Client: An arginine on one of the target's helices meets two of my nanobody's loops. The target is a DprA-like DNA processing chain A from an unclassified Caudoviricetes phage: MTAQLAETPVGFDLNQPFYRVIVTGSRDWLEAPSVWRPLDALLQHYGRIAVVHGLCPDGADAHAETWLQRNAGPRVRPGRFPADWPRYKGRAGFIRNGVMVRSGADLVLAFANPCSRRRPWCPPGKHPSHGTADCVAQAREAGIPIKFSPEGMSW

The starting nanobody, numbered sequentially along its chain, is: QVQLVESGGGSVQAGGSLRLSCAASGSTSRIYVMGWFRQAPGKEREGVAALRTGDRITYYANSVKGRFTVSLDNAKNTVYLQMNSLKPEDTALYYCAAKTTGGTRVSEERYYSYWGQGTQVTVSA

Structure prediction before any mutation:
Amino acid sequence: MTAQLAETPVGFDLNQPFYRVIVTGSRDWLEAPSVWRPLDALLQHYGRIAVVHGLCPDGADAHAETWLQRNAGPRVRPGRFPADWPRYKGRAGFIRNGVMVRSGADLVLAFANPCSRRRPWCPPGKHPSHGTADCVAQAREAGIPIKFSPEGMSW
Amino acid sequence: QVQLVESGGGSVQAGGSLRLSCAASGSTSRIYVMGWFRQAPGKEREGVAALRTGDRITYYANSVKGRFTVSLDNAKNTVYLQMNSLKPEDTALYYCAAKTTGGTRVSEERYYSYWGQGTQVTVSA
């Protein structure tokens, strides 16, 4: 209780919110410019964006984080939602995706399996494409638009 | 379905305070945003404040920022609008609304699926 009072943020402008985008994708997504180009376009178009991701150390999340660090400033806000693997074990990814989606977004950018087409023998990572599929499924239930990359793939 | 019931409206002199309540019932687990709107005579309905239920982030119109505070009591499924330093310009019918989609356009009434019937706030000079 007391910690929340000390950290309560000042409210945002109701009519000028940051455009909020969730980046989700395979841990083996290697093509960083494919993540960066749409984020650049959103920033240019909306002027102020929030980029939300699951803070995975590899793949689309890592590329979004690099973009955030390179574009740090008052027009860009990070939303970092790491999974609590020690606490929730195998459910940690599901729980994190739920928290992330319920924080709200105007768009999900999903980077799934097109990286596999470019490197068919890439080893699977710690967080396979099941995490991306789960995030997409929860975003659909919440009515959030989804764009698949790189070529507008859809599921 | 979701039902919303506002209460707490009334008359107050300029500089006074009121607290509005919005009790939600029904399928409340699907609510992503609780919004407050108001409509003054002869004007279009406008967004006043909103609260995102998943992380308690709040939004305010510039005209009320610093004077109004929105908060949520999960145990009672009730959202409050604390209105301080009231001005005659705040006179309006105040509505509570619920948004069941996860987008962040919280000021646009077309994205809110459920609405209360409104509670009148009158601020005299």

Consultant: That arginine is the target's Arg102, contacted by CDR1 and CDR2. All structures and binding effects here come from computation, not measurement.

Client: Characterise the binding outcome of asparagine in place of Gly103, in CDR3.

Consultant: Improved predicted binding, so it becomes the running best. The glycine grazes the target's Ala105, Asp106 and Ile144, and asparagine only the first two. Contacts don't explain the gain, though asparagine may steady the loop.

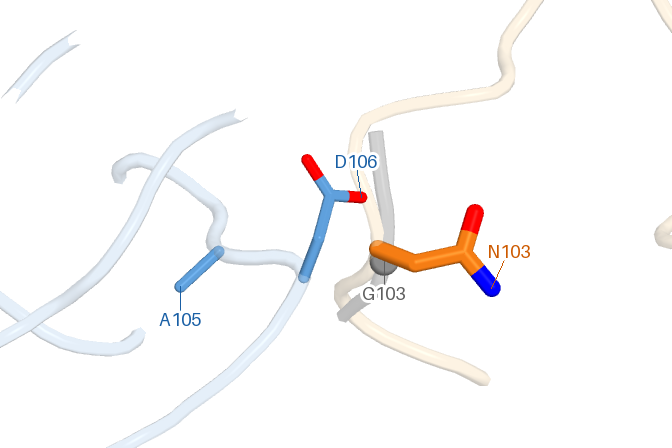
Asparagine in place of Gly103 near the target's Ala105 and Asp106, with the old side chain gray, the new orange and target residues blue. Dashes in these pictures mark polar contacts in a single prediction; a bond that most other predictions lack is treated as absent in the text.

Client: What's isoleucine in place of Arg52, in CDR2, likely to do to binding?

Consultant: Likely nothing, so Arg52 stays. Isoleucine still rests against the target's Ser103 but loses the hydrogen bond to its backbone. The starting arginine lies near the target's Arg20, so relief from charge repulsion may offset that loss.

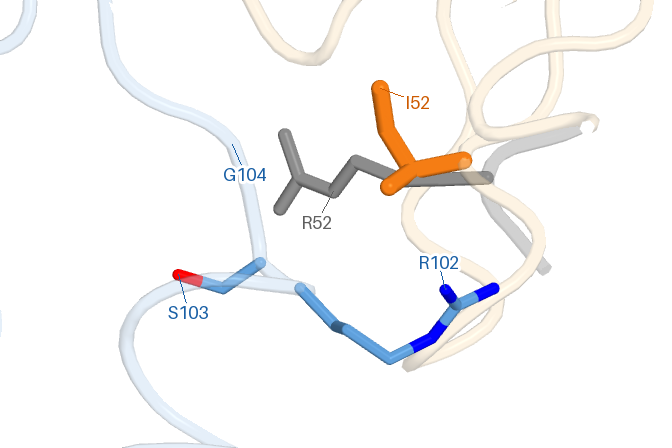
Isoleucine in place of Arg52, with the target's Arg102, Ser103 and Gly104.

Client: How does alanine in place of Asn103 fare against the running best?

Consultant: It is predicted to fare far worse, and is dropped. Asparagine only brushes the target's Ala105 and Asp106, yet with alanine no reliable bound arrangement emerges. Perhaps the loop needs a backbone turn that glycine and asparagine adopt more easily.

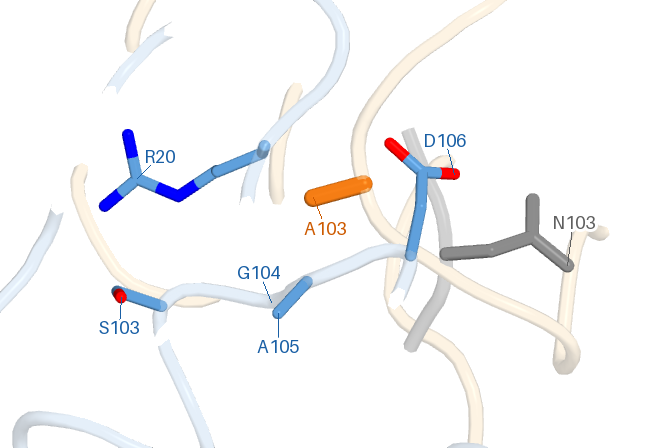
Alanine in place of Asn103, with the target's Arg20, Ala105 and Asp106.

Client: Characterise the outcome of glutamate in place of Tyr111, in CDR3.

Consultant: Improved binding in the model, and the swap is carried forward. Neither side chain touches the target consistently, and the binder's Thr104 loses contact with the target's Ala105, so the contacts offer no explanation. An effect on loop shape or overall charge is possible.

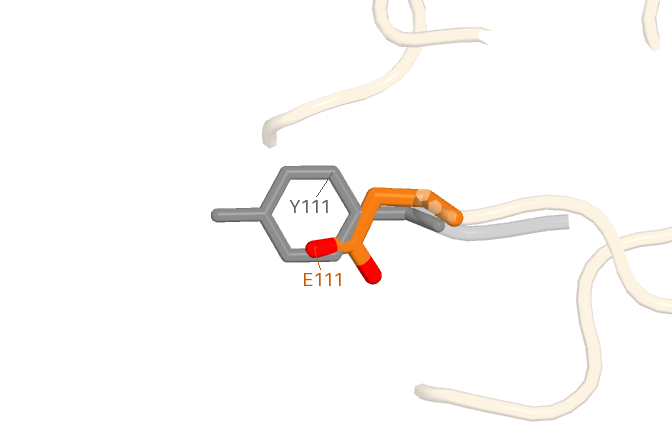
Glutamate in place of Tyr111, with no target residue close enough to draw.

Client: What's alanine in place of Gly102, also in CDR3, likely to do?

Consultant: Likely little to binding, so glycine stays. Both make backbone hydrogen bonds with the target's Ala105 and Ala142. The added methyl meets the target's Ile144, but the binder's Ile31 loses its bond to Arg102, which may cancel any benefit.

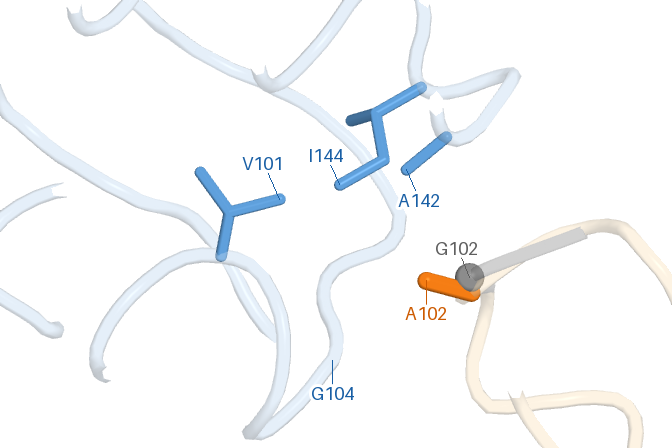
Alanine in place of Gly102, with the target's Ala142 and Ile144.

Client: How does threonine in place of Ser107, in CDR3, compare with the running best?

Consultant: It is expected to fare about equally, and isn't kept. Serine lies against the target's Leu14 and Asn15, threonine against Leu14 alone. The binder's Thr58 and Tyr60 also lose backbone bonds to the target's Phe12 and Leu14, at surprisingly little predicted cost.

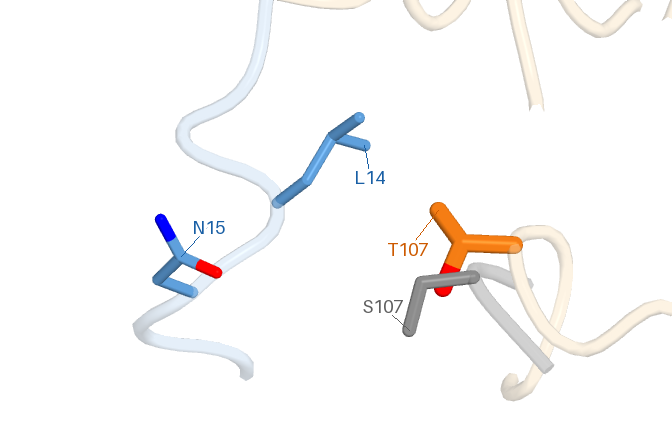
Threonine in place of Ser107, with the target's Leu14 and Asn15.

Client: Characterise the outcome of phenylalanine in place of Arg52.

Consultant: Improved predicted binding, giving a new running best. Arginine hydrogen-bonds to the backbone of the target's Ser103 but puts a positive charge near Arg20. The neutral ring lies across the target's Arg102, Ser103 and Gly104, and the binder's Ile57 now reaches Ser103 too. Since isoleucine also removes the charge without helping, the ring's broader fit probably matters.

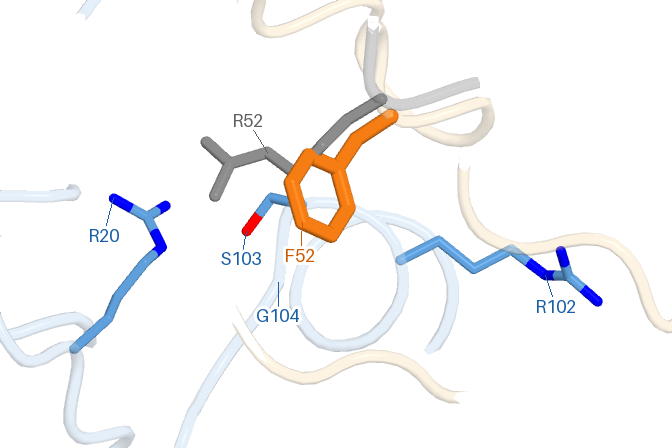
Phenylalanine in place of Arg52, with the target's Arg20, Arg102, Ser103 and Gly104.

Client: What's tyrosine in place of Ile31, in CDR1, likely to do to binding?

Consultant: Likely nothing, so we keep isoleucine. Either residue bonds to the target's Arg102 through its backbone, which needs no particular side chain. The binder's Phe52 slips off Arg102 without an evident penalty.

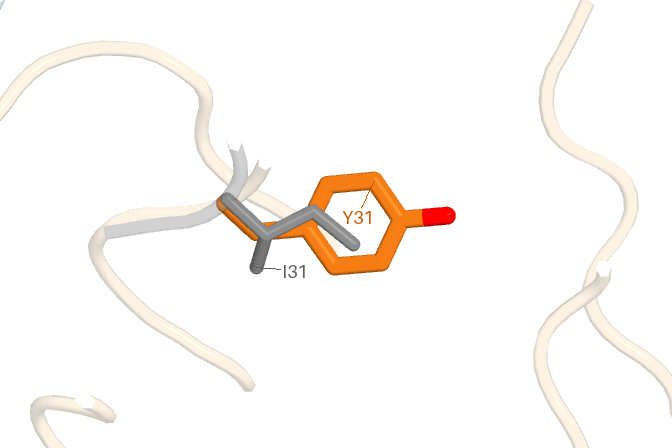
Tyrosine in place of Ile31, with no target residue near enough to show.

Client: How does lysine in place of Ser29, also in CDR1, fare?

Consultant: About as well as the running best in the prediction, so serine remains. The backbone bond to the target's Arg102 survives. Elsewhere, the binder's Lys65 gains a bond to the backbone of the target's Gly11, while Phe52 loses touch with Arg102.

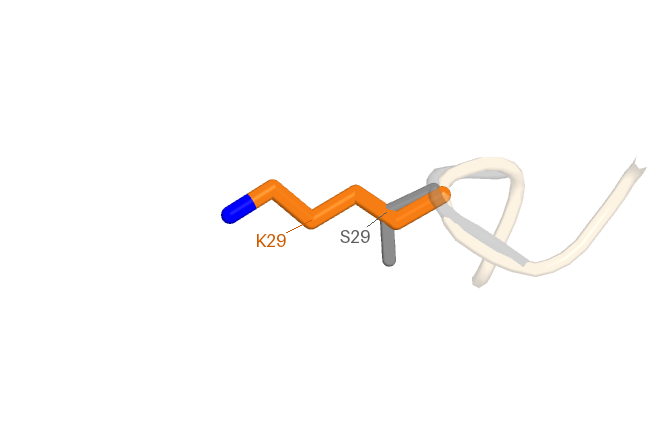
Lysine in place of Ser29, with no target residue within drawing range.

Client: Characterise the outcome of tryptophan in place of Phe52.

Consultant: Impaired predicted binding, so phenylalanine stays. Tryptophan keeps the target's Ser103 and Gly104 but not Arg102. The binder's Ile57 leaves Ser103 and its Asn62 loses a hydrogen bond to the target's Asp13, although CDR3 gains some packing. The larger ring may be too bulky to sit without shifting its neighbours.

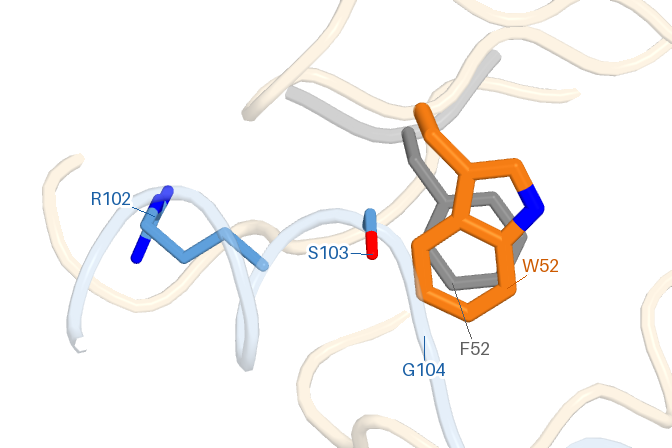
Tryptophan in place of Phe52, with the target's Arg102, Ser103 and Gly104.

Client: What's valine in place of Ile31 likely to do?

Consultant: Likely leave binding as it is, and the running best stands. The backbone bond to the target's Arg102 persists, and the binder's Arg30 newly touches the target's Glu141. As with tyrosine, side-chain size seems to matter little here.

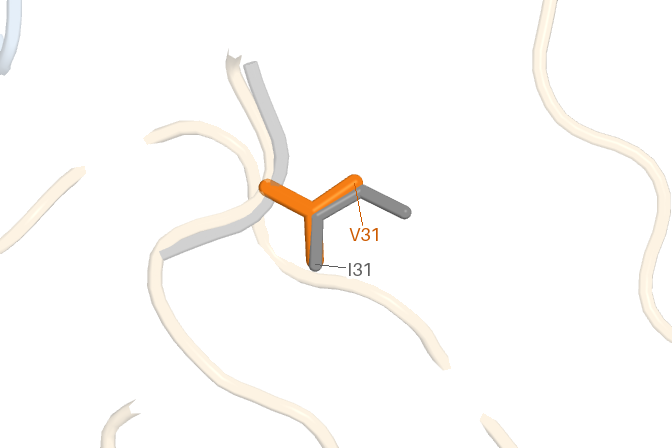
Valine in place of Ile31, with no target residue close enough to draw.

Client: How does phenylalanine in place of Asn103 fare against the running best?

Consultant: Far worse, by prediction, so asparagine stays. Instead of brushing the target's Ala105 and Asp106, the ring settles against Ile144 and Pro145, while the binder's Phe52 and Ile57 lose contact with the target's Arg102 and Ser103 respectively. Together with alanine, this suggests that loop geometry counts for more here than hydrophobic contact.

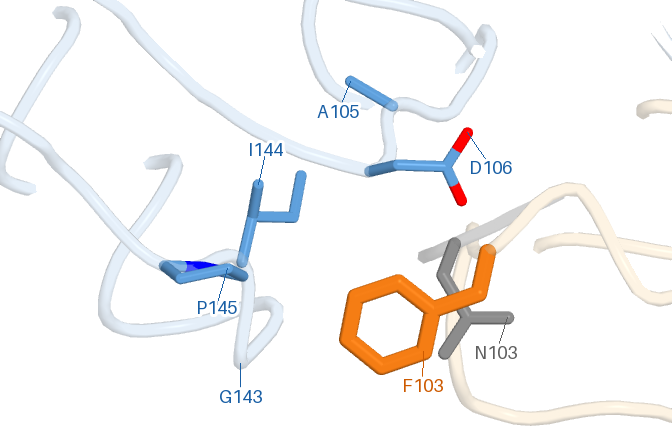
Phenylalanine in place of Asn103, with the target's Ala105, Asp106, Ile144 and Pro145.

Client: Characterise the outcome of tryptophan in place of Ser107.

Consultant: Essentially unchanged predicted binding, so this round's swap isn't adopted. Serine's contact with the target's Leu14 gives way to a hydrogen bond to the Asn15 backbone. The binder's Gly54 gains a backbone bond with the target's Arg102, but Ile57 and Thr58 let go of the target's Phe12. The gains and losses may balance.

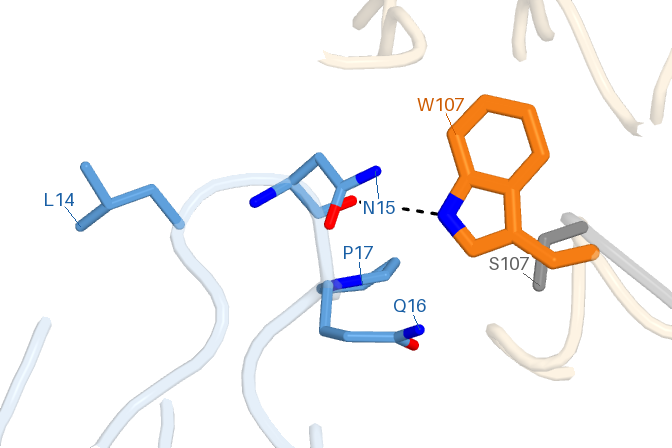
Tryptophan in place of Ser107, with the target's Leu14, Asn15 and Pro17.

Client: What's glutamate in place of Tyr32, in CDR1, likely to do to binding?

Consultant: Likely diminish it greatly, so tyrosine is retained. Its ring rests on the target's Arg102 and Ala142, whereas glutamate leaves the model without a credible docking position. An opposite charge beside arginine might look attractive, but it apparently cannot replace the ring's broad surface.

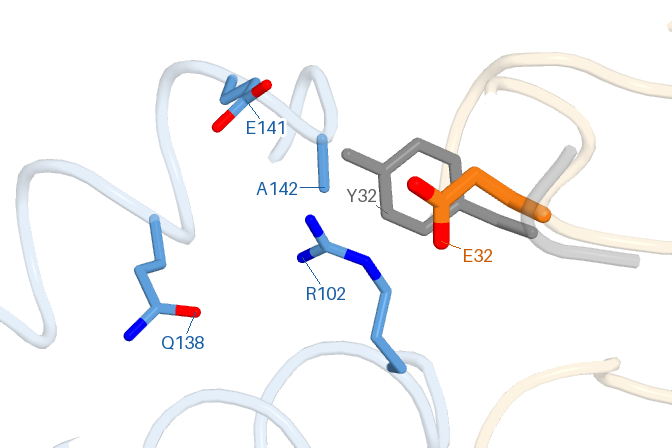
Glutamate in place of Tyr32, with the target's Arg102, Glu141 and Ala142.

Client: How does glutamine in place of Ser29 compare with the running best?

Consultant: It is predicted to fare about equally, and serine stays. As with lysine, the backbone still bonds to the target's Arg102 and the binder's Lys65 reaches the target's Gly11. The side chain seems to contribute little.

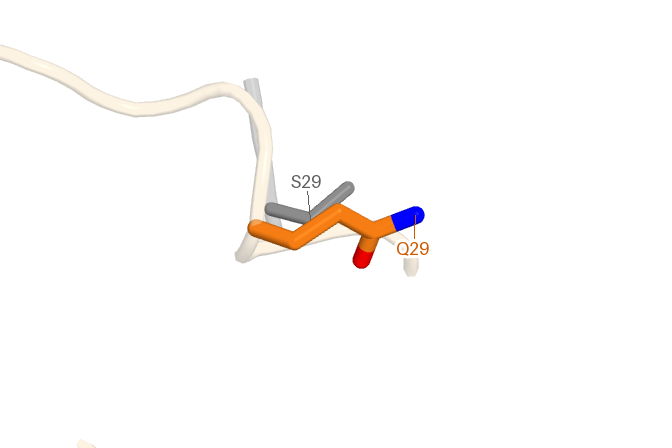
Glutamine in place of Ser29, with no target residue near enough to show.

Client: Which design is best overall?

Consultant: The one with phenylalanine in place of Arg52, asparagine in place of Gly103 and glutamate in place of Tyr111. It is predicted to bind far better than the start, with a confidently modelled interface: QVQLVESGGGSVQAGGSLRLSCAASGSTSRIYVMGWFRQAPGKEREGVAALFTGDRITYYANSVKGRFTVSLDNAKNTVYLQMNSLKPEDTALYYCAAKTTGNTRVSEEREYSYWGQGTQVTVSA

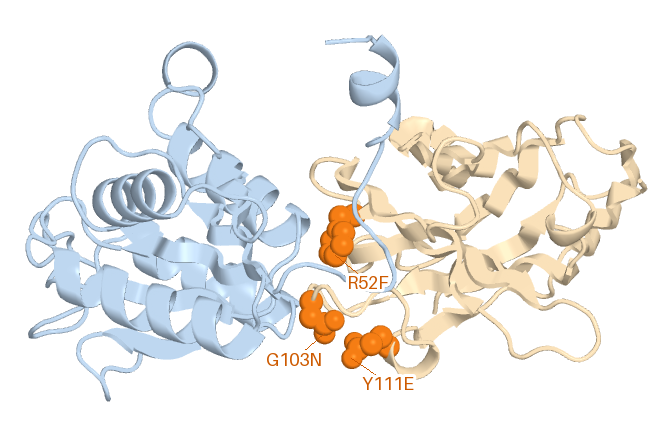
The final complex, with the target pale blue, the binder pale orange and side chains that differ from the start as orange spheres.

Client: So what does this target want from a binder?

Consultant: The predictions favor surrounding the target's Arg102 with rings at binder positions 32 and 52, plus hydrogen bonds from Thr53 and the backbone at 29 and 31. The binder's residues 57 to 60 run along the target's loop around Phe12 and Leu14, using packing and backbone bonds. In CDR3, Gly102 bonds to the backbones of the target's Ala105 and Ala142, and Thr104 to the target's Asp106.

For binder side chains, they favor tyrosine at 32, phenylalanine at 52, asparagine at 103 and, for unclear reasons, glutamate at 111. Positions 29, 31, 102 and 107 tolerate the swaps tried without predicted gain. The choices to avoid, on these predictions, are tryptophan at 52 and, above all, glutamate at 32 and alanine or phenylalanine at 103.